Biochemist: Which surface does this nanobody cover on its target, a DsbA family protein from Streptomyces?

The target sequence is MSETNSPSAPSPAVLDVWCDLQCTDCHAALEDLRALRARYGDRLDIRLRHFPLEKHRHAYAAAQAAEEAAEQGRGWEFAEAVLARAGELGERGEAVLIEVAAGLGVDAEEVDTALIDGRHLLIVDADQAEGKAIGVTGTPTYVIDGERLDGGKSQEGLRERIEEIADRLLAG

The starting nanobody is QLQLVESGGGLVQAGGSMRLSCAASRNIIDFAMGWHRQAPGKQRELVAKIYETDADYADSVKGRFTISRDNTKNTVYLQMNSLKVEDTAVYYCAAAEPGRKALYWGQGTQVTVSS

Predicted starting complex, target first:
């Protein structure tokens, strides 16, 4: 009951979102993610997990740039801005990543350096490998409380199911 | 916390071979492991990476370098054959832990290829 003992970061429910940042279905999913953030705030930790699809030529670079942006405190803002420009990313490549970084106040020179030196590639590989191990085959794919929800085929009902699980975890 | 310590670097003549080792302070079976290098005046670049048994290489070293791991010794290796002067660099071992978004780097070991 004492305010002096209140945790500043209680144990939130965790939602892992396996995304390819060149994927239009991941872009379409942002509306649901925004709704989830509005409903739960800090009680639901929505984590970006990288799953670059082989068919998307720039998805690996976008994932690495998002990790650099995340180190600079702009991870989801960067990912969302890149998803909003997925068509441009497919056509213009890494120039789009640099433009997005600059527009968000992320150090674009450091993003370019990170892409060249590959500093984040192992994290992207580890995410992709974990995704494959748990059965991710398309994006977006959601995991909450061990339940995998496949958004790549249909978004229908997924937010409601996520809310159901999150409400149960947070009530407990 | 994961500590990575590289060894095996030194001076070698062009055309020669050298094996680098990277000893980890704990079990690395689930880690993505890699080697990066930084040549004088250049940015660091990925050389080789391995997750489980899947290895991949920079184009500049394909066919000449082989990454491998021995999980019973918590060690990753880089076998470098047919060395060229342009392979001269500090070589860094790197590790990424799945799910934690953490990168770990070794201190580096110098490889110098003389003509």
């Amino acid at each position: 009951m004492s305010e002096t003992n209140s945790p500043s970061a209680p144990s939130p429910a965790v939602l892992d979102v396996w995304c390819d940042l060149q994927c239009t279905d991941c872009h379409a999913a942002l509306e649901d993610l925004r709704a989830l953030r509005a409903r739960y705030g800090d009680r639901l930790d929505i984590r970006l997990r990288h799953f670059p699809l082989e068919k998307h030529r720039h998805a690996y670079a976008a994932a690495q740039a998002a990790e650099e942006a995340a180190e600079q405190g702009r991870g989801w803002e960067f990912a969302e801005a890149v998803l909003a420009r997925a068509g441009e990313l497919g056509e213009r490549g890494e120039a789009v990543l640099i433009e997005v970084a600059a527009g968000l106040g992320v150090d674009a020179e450091e993003v370019d350096t990170a892409l060249i030196d590959g500093r984040h590639l192992l994290i992207v590989d580890a995410d992709q490998a974990e995704g494959k191990a748990i059965g991710v085959t398309g994006t977006p794919t959601y995991v909450i409380d061990g339940e995998r929800l496949d958004g790549g085929k249909s978004q229908e009902g997924l937010r409601e199911r996520i809310e159901e699980i999150a409400d149960r975890l947070l009530a407990g | 916390q994961l500590q990575l310590v590289e060894s095996g670097g030194g001076l070698v003549q062009a055309g020669g071979s050298m094996r680098l080792s990277c000893a980890a302070s704990r079990n690395i079976i689930d880690f993505a492991m890699g080697w990066h290098r930084q040549a004088p005046g250049k940015q660091r670049e990925l050389v080789a990476k391995i997750y489980e048994t899947d290895a991949d290489y920079a184009d500049s070293v394909k066919g000449r370098f082989t990454i491998s791991r021995d999980n019973t010794k918590n060690t990753v290796y880089l076998q470098m054959n047919s060395l060229k002067v342009e392979d001269t660099a500090v070589y860094y071992c790197a590790a990424a832990e799945p799910g934690r978004k953490a990168l770990y780097w070794g201190q580096g070991t110098q490889v110098t290829v003389s003509s």

Structural biologist: It mainly covers a helical stretch from target I116 to E130, where hydrophobic L121, L122 and I123 lie beside acidic D125 and D127. Numbering is sequential along each chain, with no antibody scheme. None of these binders has been made or assayed, so structures and outcomes alike are predictions.

Biochemist: Take the nanobody edits M33→Y and L103→Y. M33 in CDR1 grazes target L122, and L103 in CDR3 rests on target I123. What happens?

Structural biologist: Predicted binding is weaker than for the start. No reliable pose emerges, and this candidate cannot separate the two edits.

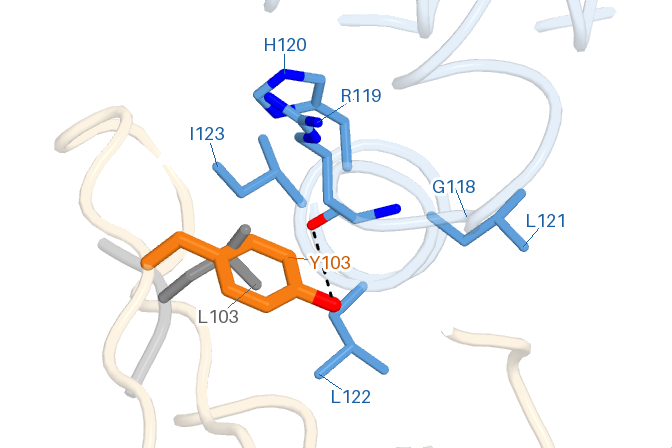
L103→Y near target L122 and I123, with the old side chain gray, the new one orange and target residues blue. The close-ups each come from a single predicted structure, whose polar contacts are dashed; the text follows the consensus of the predictions, so the two can differ.

Biochemist: What about Y51→F in CDR2, where the tyrosine lies against target A129?

Structural biologist: It scores level with the start. Phenylalanine keeps that contact, so the hydroxyl probably adds little.

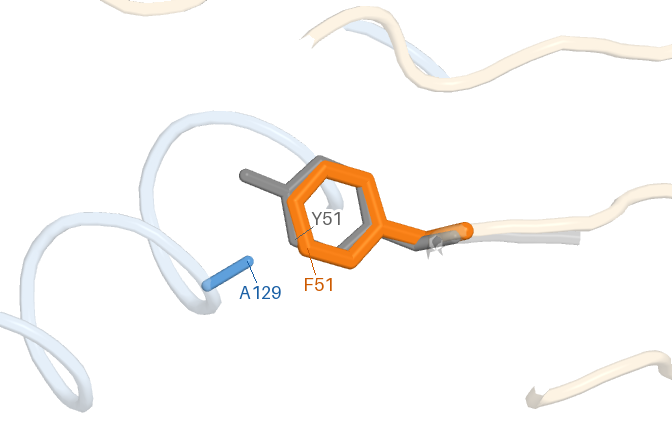
Y51→F beside target A129.

Biochemist: K49 in CDR2 lies along target L121 and L122 and forms a salt bridge with D125. How does K49→Y fare?

Structural biologist: It is expected to hurt. The pose is uncertain, but losing the charge that pairs with target D125 is a plausible cause.

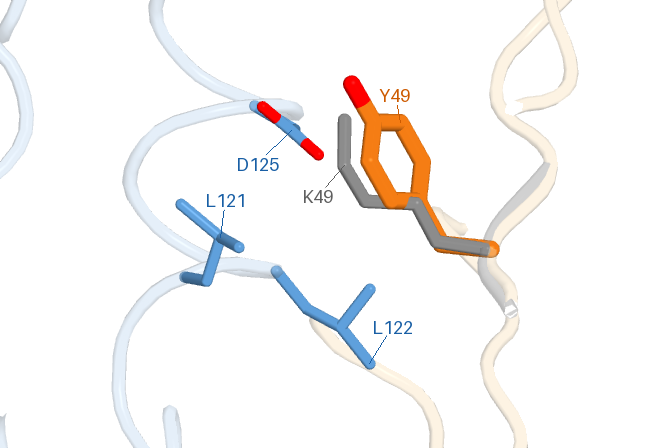
K49→Y laid onto the earlier pose, near target L121, L122 and D125.

Biochemist: And A95→L with L103→Y? These CDR3 residues skim target L122 and rest on I123, respectively.

Structural biologist: The candidate scores below the start and has no dependable pose. Both edits add bulk, so either might crowd the helix.

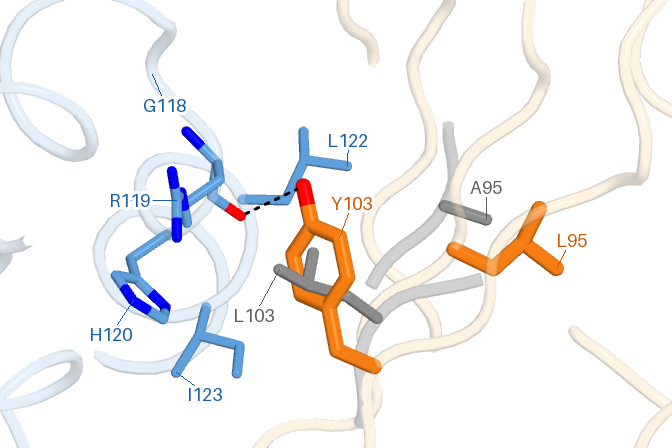
A95→L and L103→Y near target L122 and I123.

Biochemist: A102 in CDR3 only brushes target I123. Does A102→M matter?

Structural biologist: Predicted binding is essentially unchanged. Methionine hardly reaches the target either, so its length seems to go unused.

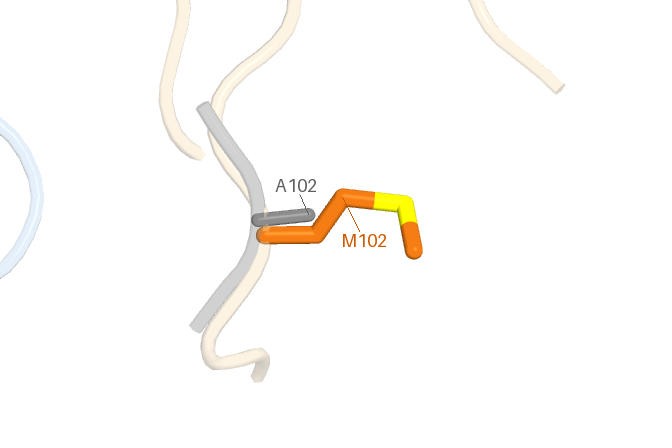
A102→M, with no target residue close enough to draw.

Biochemist: Suppose L103→Y, at the contact with target I123, comes with G99→D. That CDR3 glycine sits at the fringe of target R49, D127 and E130.

Structural biologist: The predicted effect is strongly negative, with no trustworthy pose. The target's acidic residues might repel aspartate, though this pair alone cannot show that.

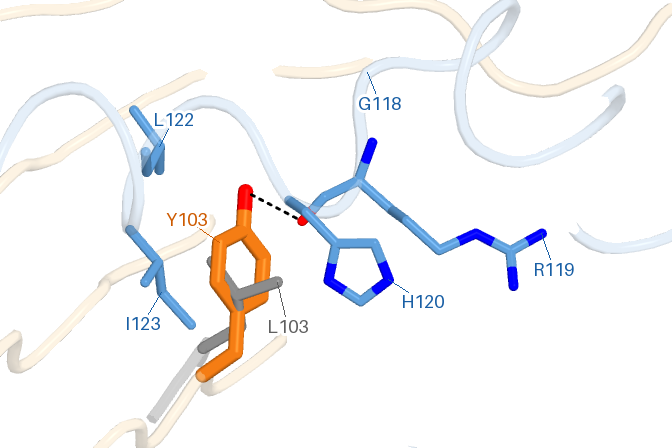
L103→Y near target R119, L122 and I123.

Biochemist: What does L103→Y do alone, replacing the leucine on target I123?

Structural biologist: It is expected to reduce affinity, so the start remains the current lead. The pose is unresolved, but the ring may fit poorly here. This edit could explain the losses alongside M33→Y and A95→L, while the larger drop with G99→D suggests an added cost from aspartate.

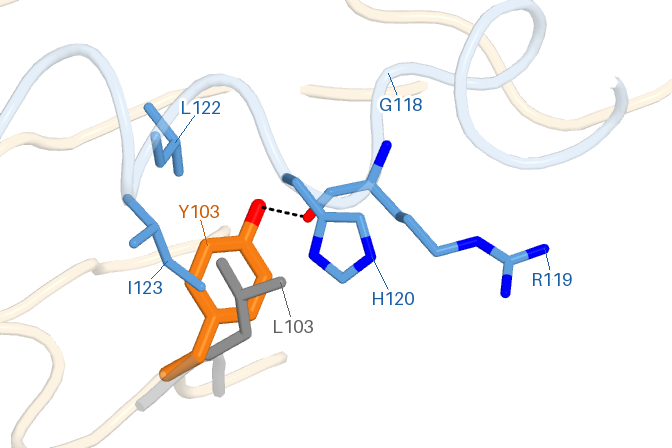
L103→Y beside target G118, R119, L122 and I123.

Biochemist: Consider P98→V with K101→R in CDR3. P98 touches target A126, while K101 forms salt bridges with target E67 and D127 and a hydrogen bond to the L48 backbone.

Structural biologist: Predicted binding is much stronger, and this becomes the current lead. V98 spans target A126, A129 and E130. R101 keeps both salt bridges and meets target I123, though it loses the hydrogen bond and approaches the target's positive R49. Binder G99 gains a backbone hydrogen bond to target E130, binder L46 meets target L121, and binder A32 eases off target L122. The loop may settle better along the helix, but neither edit can take the credit alone.

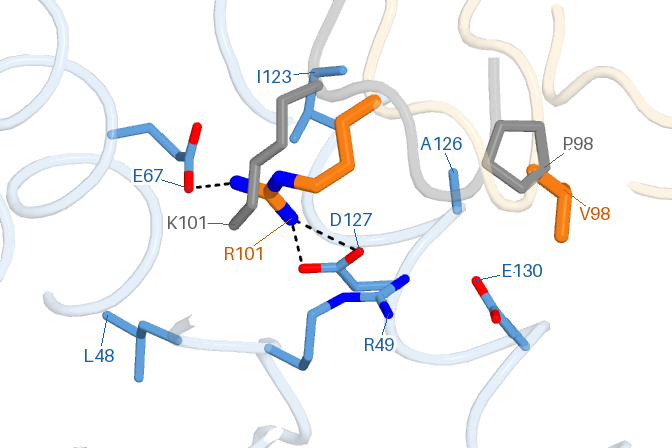
P98→V and K101→R among target R49, E67, I123, A126, D127 and E130.

Biochemist: From there, what about A96→S with V98→K? A96 sits on target L122 and I123, and V98 on target A126, A129 and E130.

Structural biologist: That scores far below the current lead and gives no reliable pose. Both edits put polar groups into largely hydrophobic contacts, so either could be responsible.

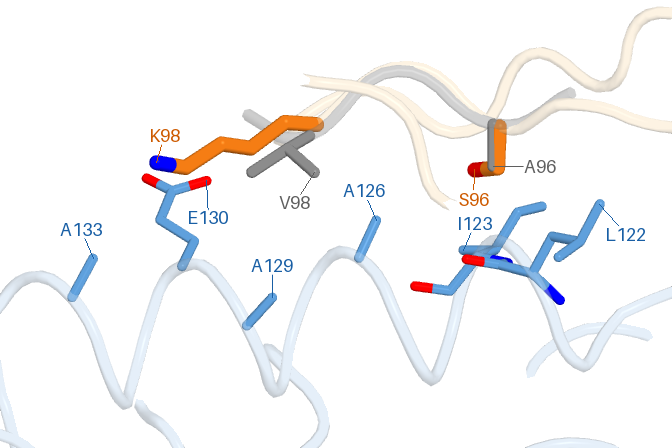
A96→S and V98→K near target L122, I123, A126, A129 and E130.

Biochemist: And G34→Y with L103→D? G34 in CDR1 grazes target L122, and L103 now contacts both target L122 and I123.

Structural biologist: The pair is expected to hurt badly. With the pose uncertain, I can only infer crowding from tyrosine, a cost for burying aspartate, or both.

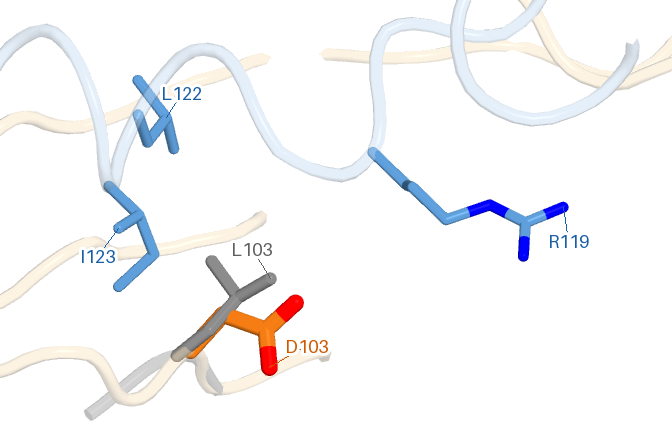
L103→D laid onto the earlier pose, near target R119, L122 and I123.

Biochemist: A32 in CDR1 now just skims target L122 and D125. What does A32→V do?

Structural biologist: It is expected to enhance affinity and joins the current lead. Valine presses against target L122, D125 and A126, probably filling space that alanine leaves open.

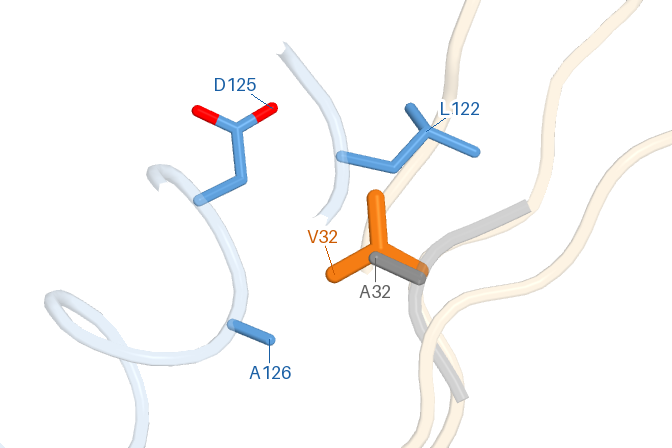
A32→V beside target L122, D125 and A126.

Biochemist: Nearby, binder D30 has no lasting target contact. What about D30→N?

Structural biologist: The predicted effect is neutral, and the edit is not kept. Asparagine also stays clear of the target, which may be why. Binder R101 loses its contact with target I123 at no evident cost.

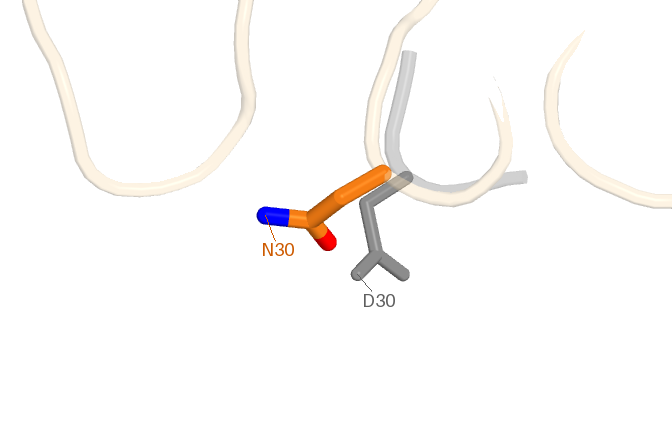
D30→N, with no target residue within drawing range.

Biochemist: How about G99→I, given the glycine's backbone hydrogen bond to target E130?

Structural biologist: It scores about even with the current lead, so glycine stays. Isoleucine loses that bond and only brushes target R49 and E130, suggesting the bond is dispensable.

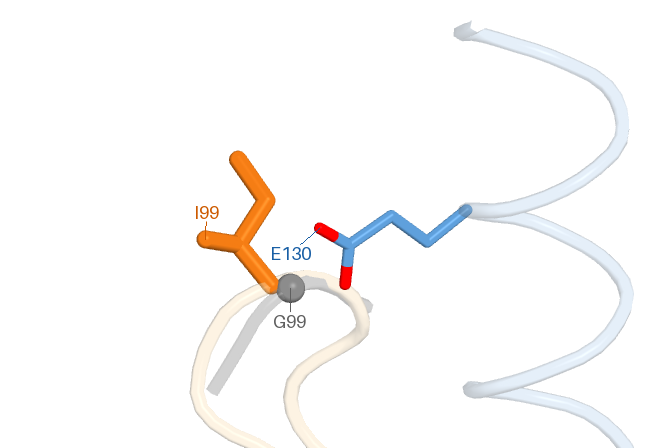
G99→I near target E130.

Biochemist: K49 contacts target L122 and pairs with D125. What follows from K49→I?

Structural biologist: Predicted binding is weaker. Isoleucine touches target L121, L122 and D125 but cannot form the salt bridge, and binder R44 comes near the like charge of target R119. As with tyrosine here, the missing positive charge is the likely problem.

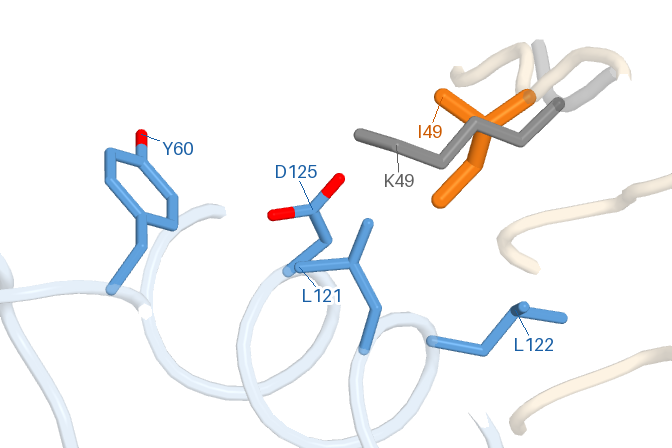
K49→I near target Y60, L121, L122 and D125.

Biochemist: And A102→R, where alanine scarcely reaches target I123?

Structural biologist: Predicted affinity holds steady, and alanine stays. Arginine makes the same glancing contact as methionine, so this side chain appears peripheral.

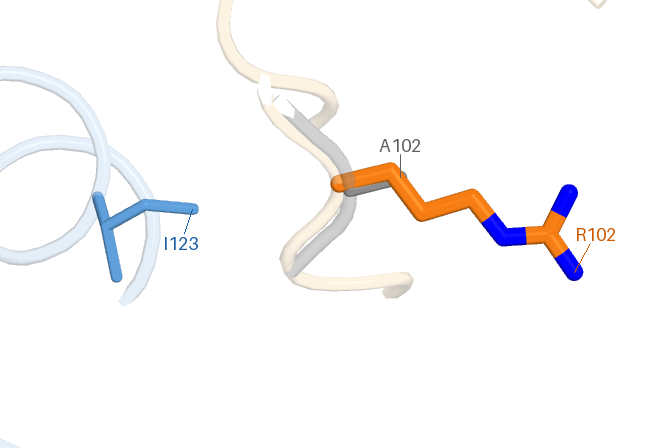
A102→R near target I123.

Biochemist: R100 in CDR3 has no persistent partner on the target. What happens with R100→T?

Structural biologist: It is expected to help and is carried forward. Threonine has no steady partner either, and binder L103 slips off target L122, so the contacts do not explain the gain.

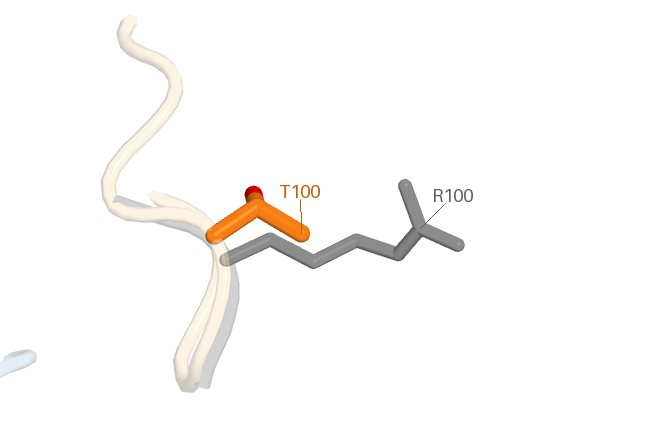
R100→T, with no target residue near enough to show.

Biochemist: What about Y51→F with R101→N? Y51 rests on target A129, while R101 touches target I123 and bridges to E67 and D127.

Structural biologist: The candidate scores below the current lead. F51 keeps its contact. N101 touches target I123 and hydrogen bonds to D127, but both salt bridges are gone. Since Y51→F alone is neutral in the starting design, R101→N is the likelier cause.

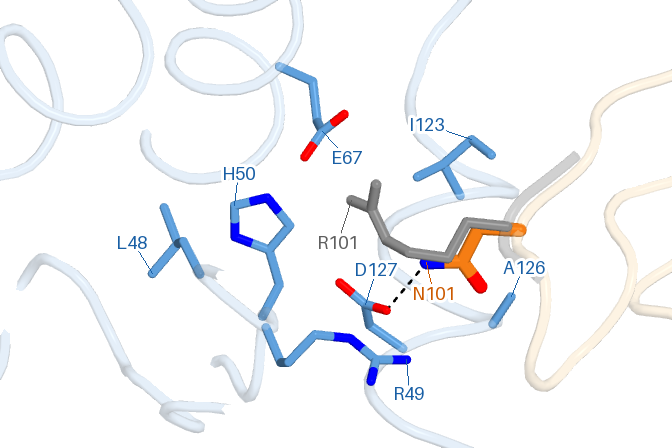
R101→N among target R49, E67, I123 and D127.

Biochemist: V32 sits against target L122, D125 and A126. How does V32→K compare?

Structural biologist: The predicted effect is negative. Lysine touches the same residues without forming a salt bridge to target D125, and binder L46 loses target L121. A compact, nonpolar side chain seems to suit this spot better.

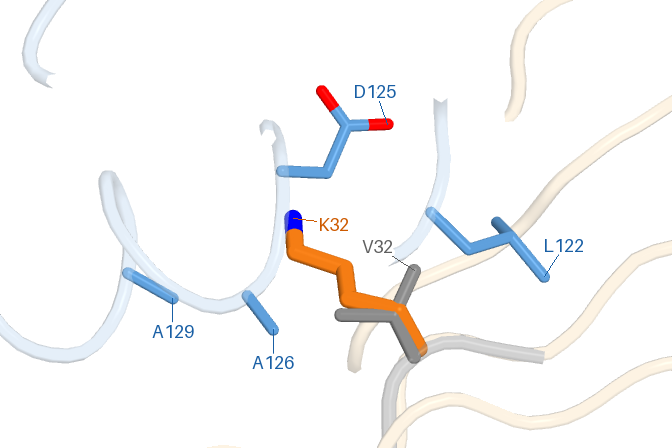
V32→K near target L122, D125, A126 and A129.

Biochemist: Which design comes out best overall?

Structural biologist: The one carrying A32→V, P98→V, R100→T and K101→R. Its predicted binding is much stronger than the start's, and its interface is modelled with confidence.

Its sequence is QLQLVESGGGLVQAGGSMRLSCAASRNIIDFVMGWHRQAPGKQRELVAKIYETDADYADSVKGRFTISRDNTKNTVYLQMNSLKVEDTAVYYCAAAEVGTRALYWGQGTQVTVSS

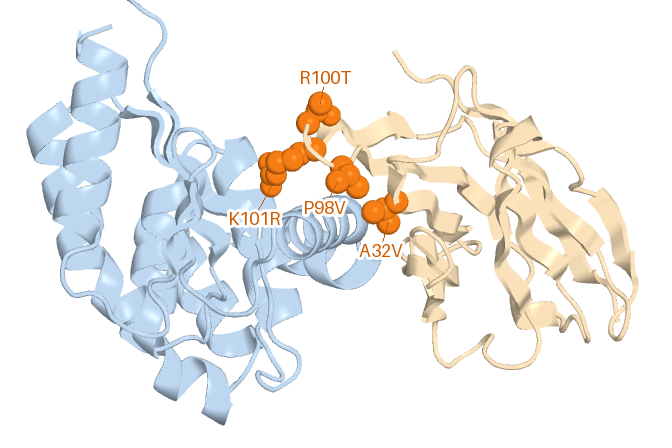
The whole final complex, with the target pale blue, the binder pale orange and side chains that differ from the start as orange spheres.

Biochemist: So what does this target want from a binder?

Structural biologist: The predictions favor modestly sized hydrophobic side chains over target L122, I123 and A126, supplied by binder V32, A96, V98 and L103. They also favor flanking positive charges: binder K49 for target D125, and binder R101 for target E67 and D127. The gain from V98 and R101 is known only for the pair. Binder position 51 accepts tyrosine or phenylalanine, positions 30 and 102 tolerate the edits tried, and threonine is preferred to arginine at 100 for unclear reasons.

They disfavor removing the binder's charge at 49 or 101, lysine at 32 and tyrosine at 103. Aspartate at 99 or 103, serine at 96, lysine at 98 and tyrosine at 34 also look risky, though that evidence comes only from paired edits.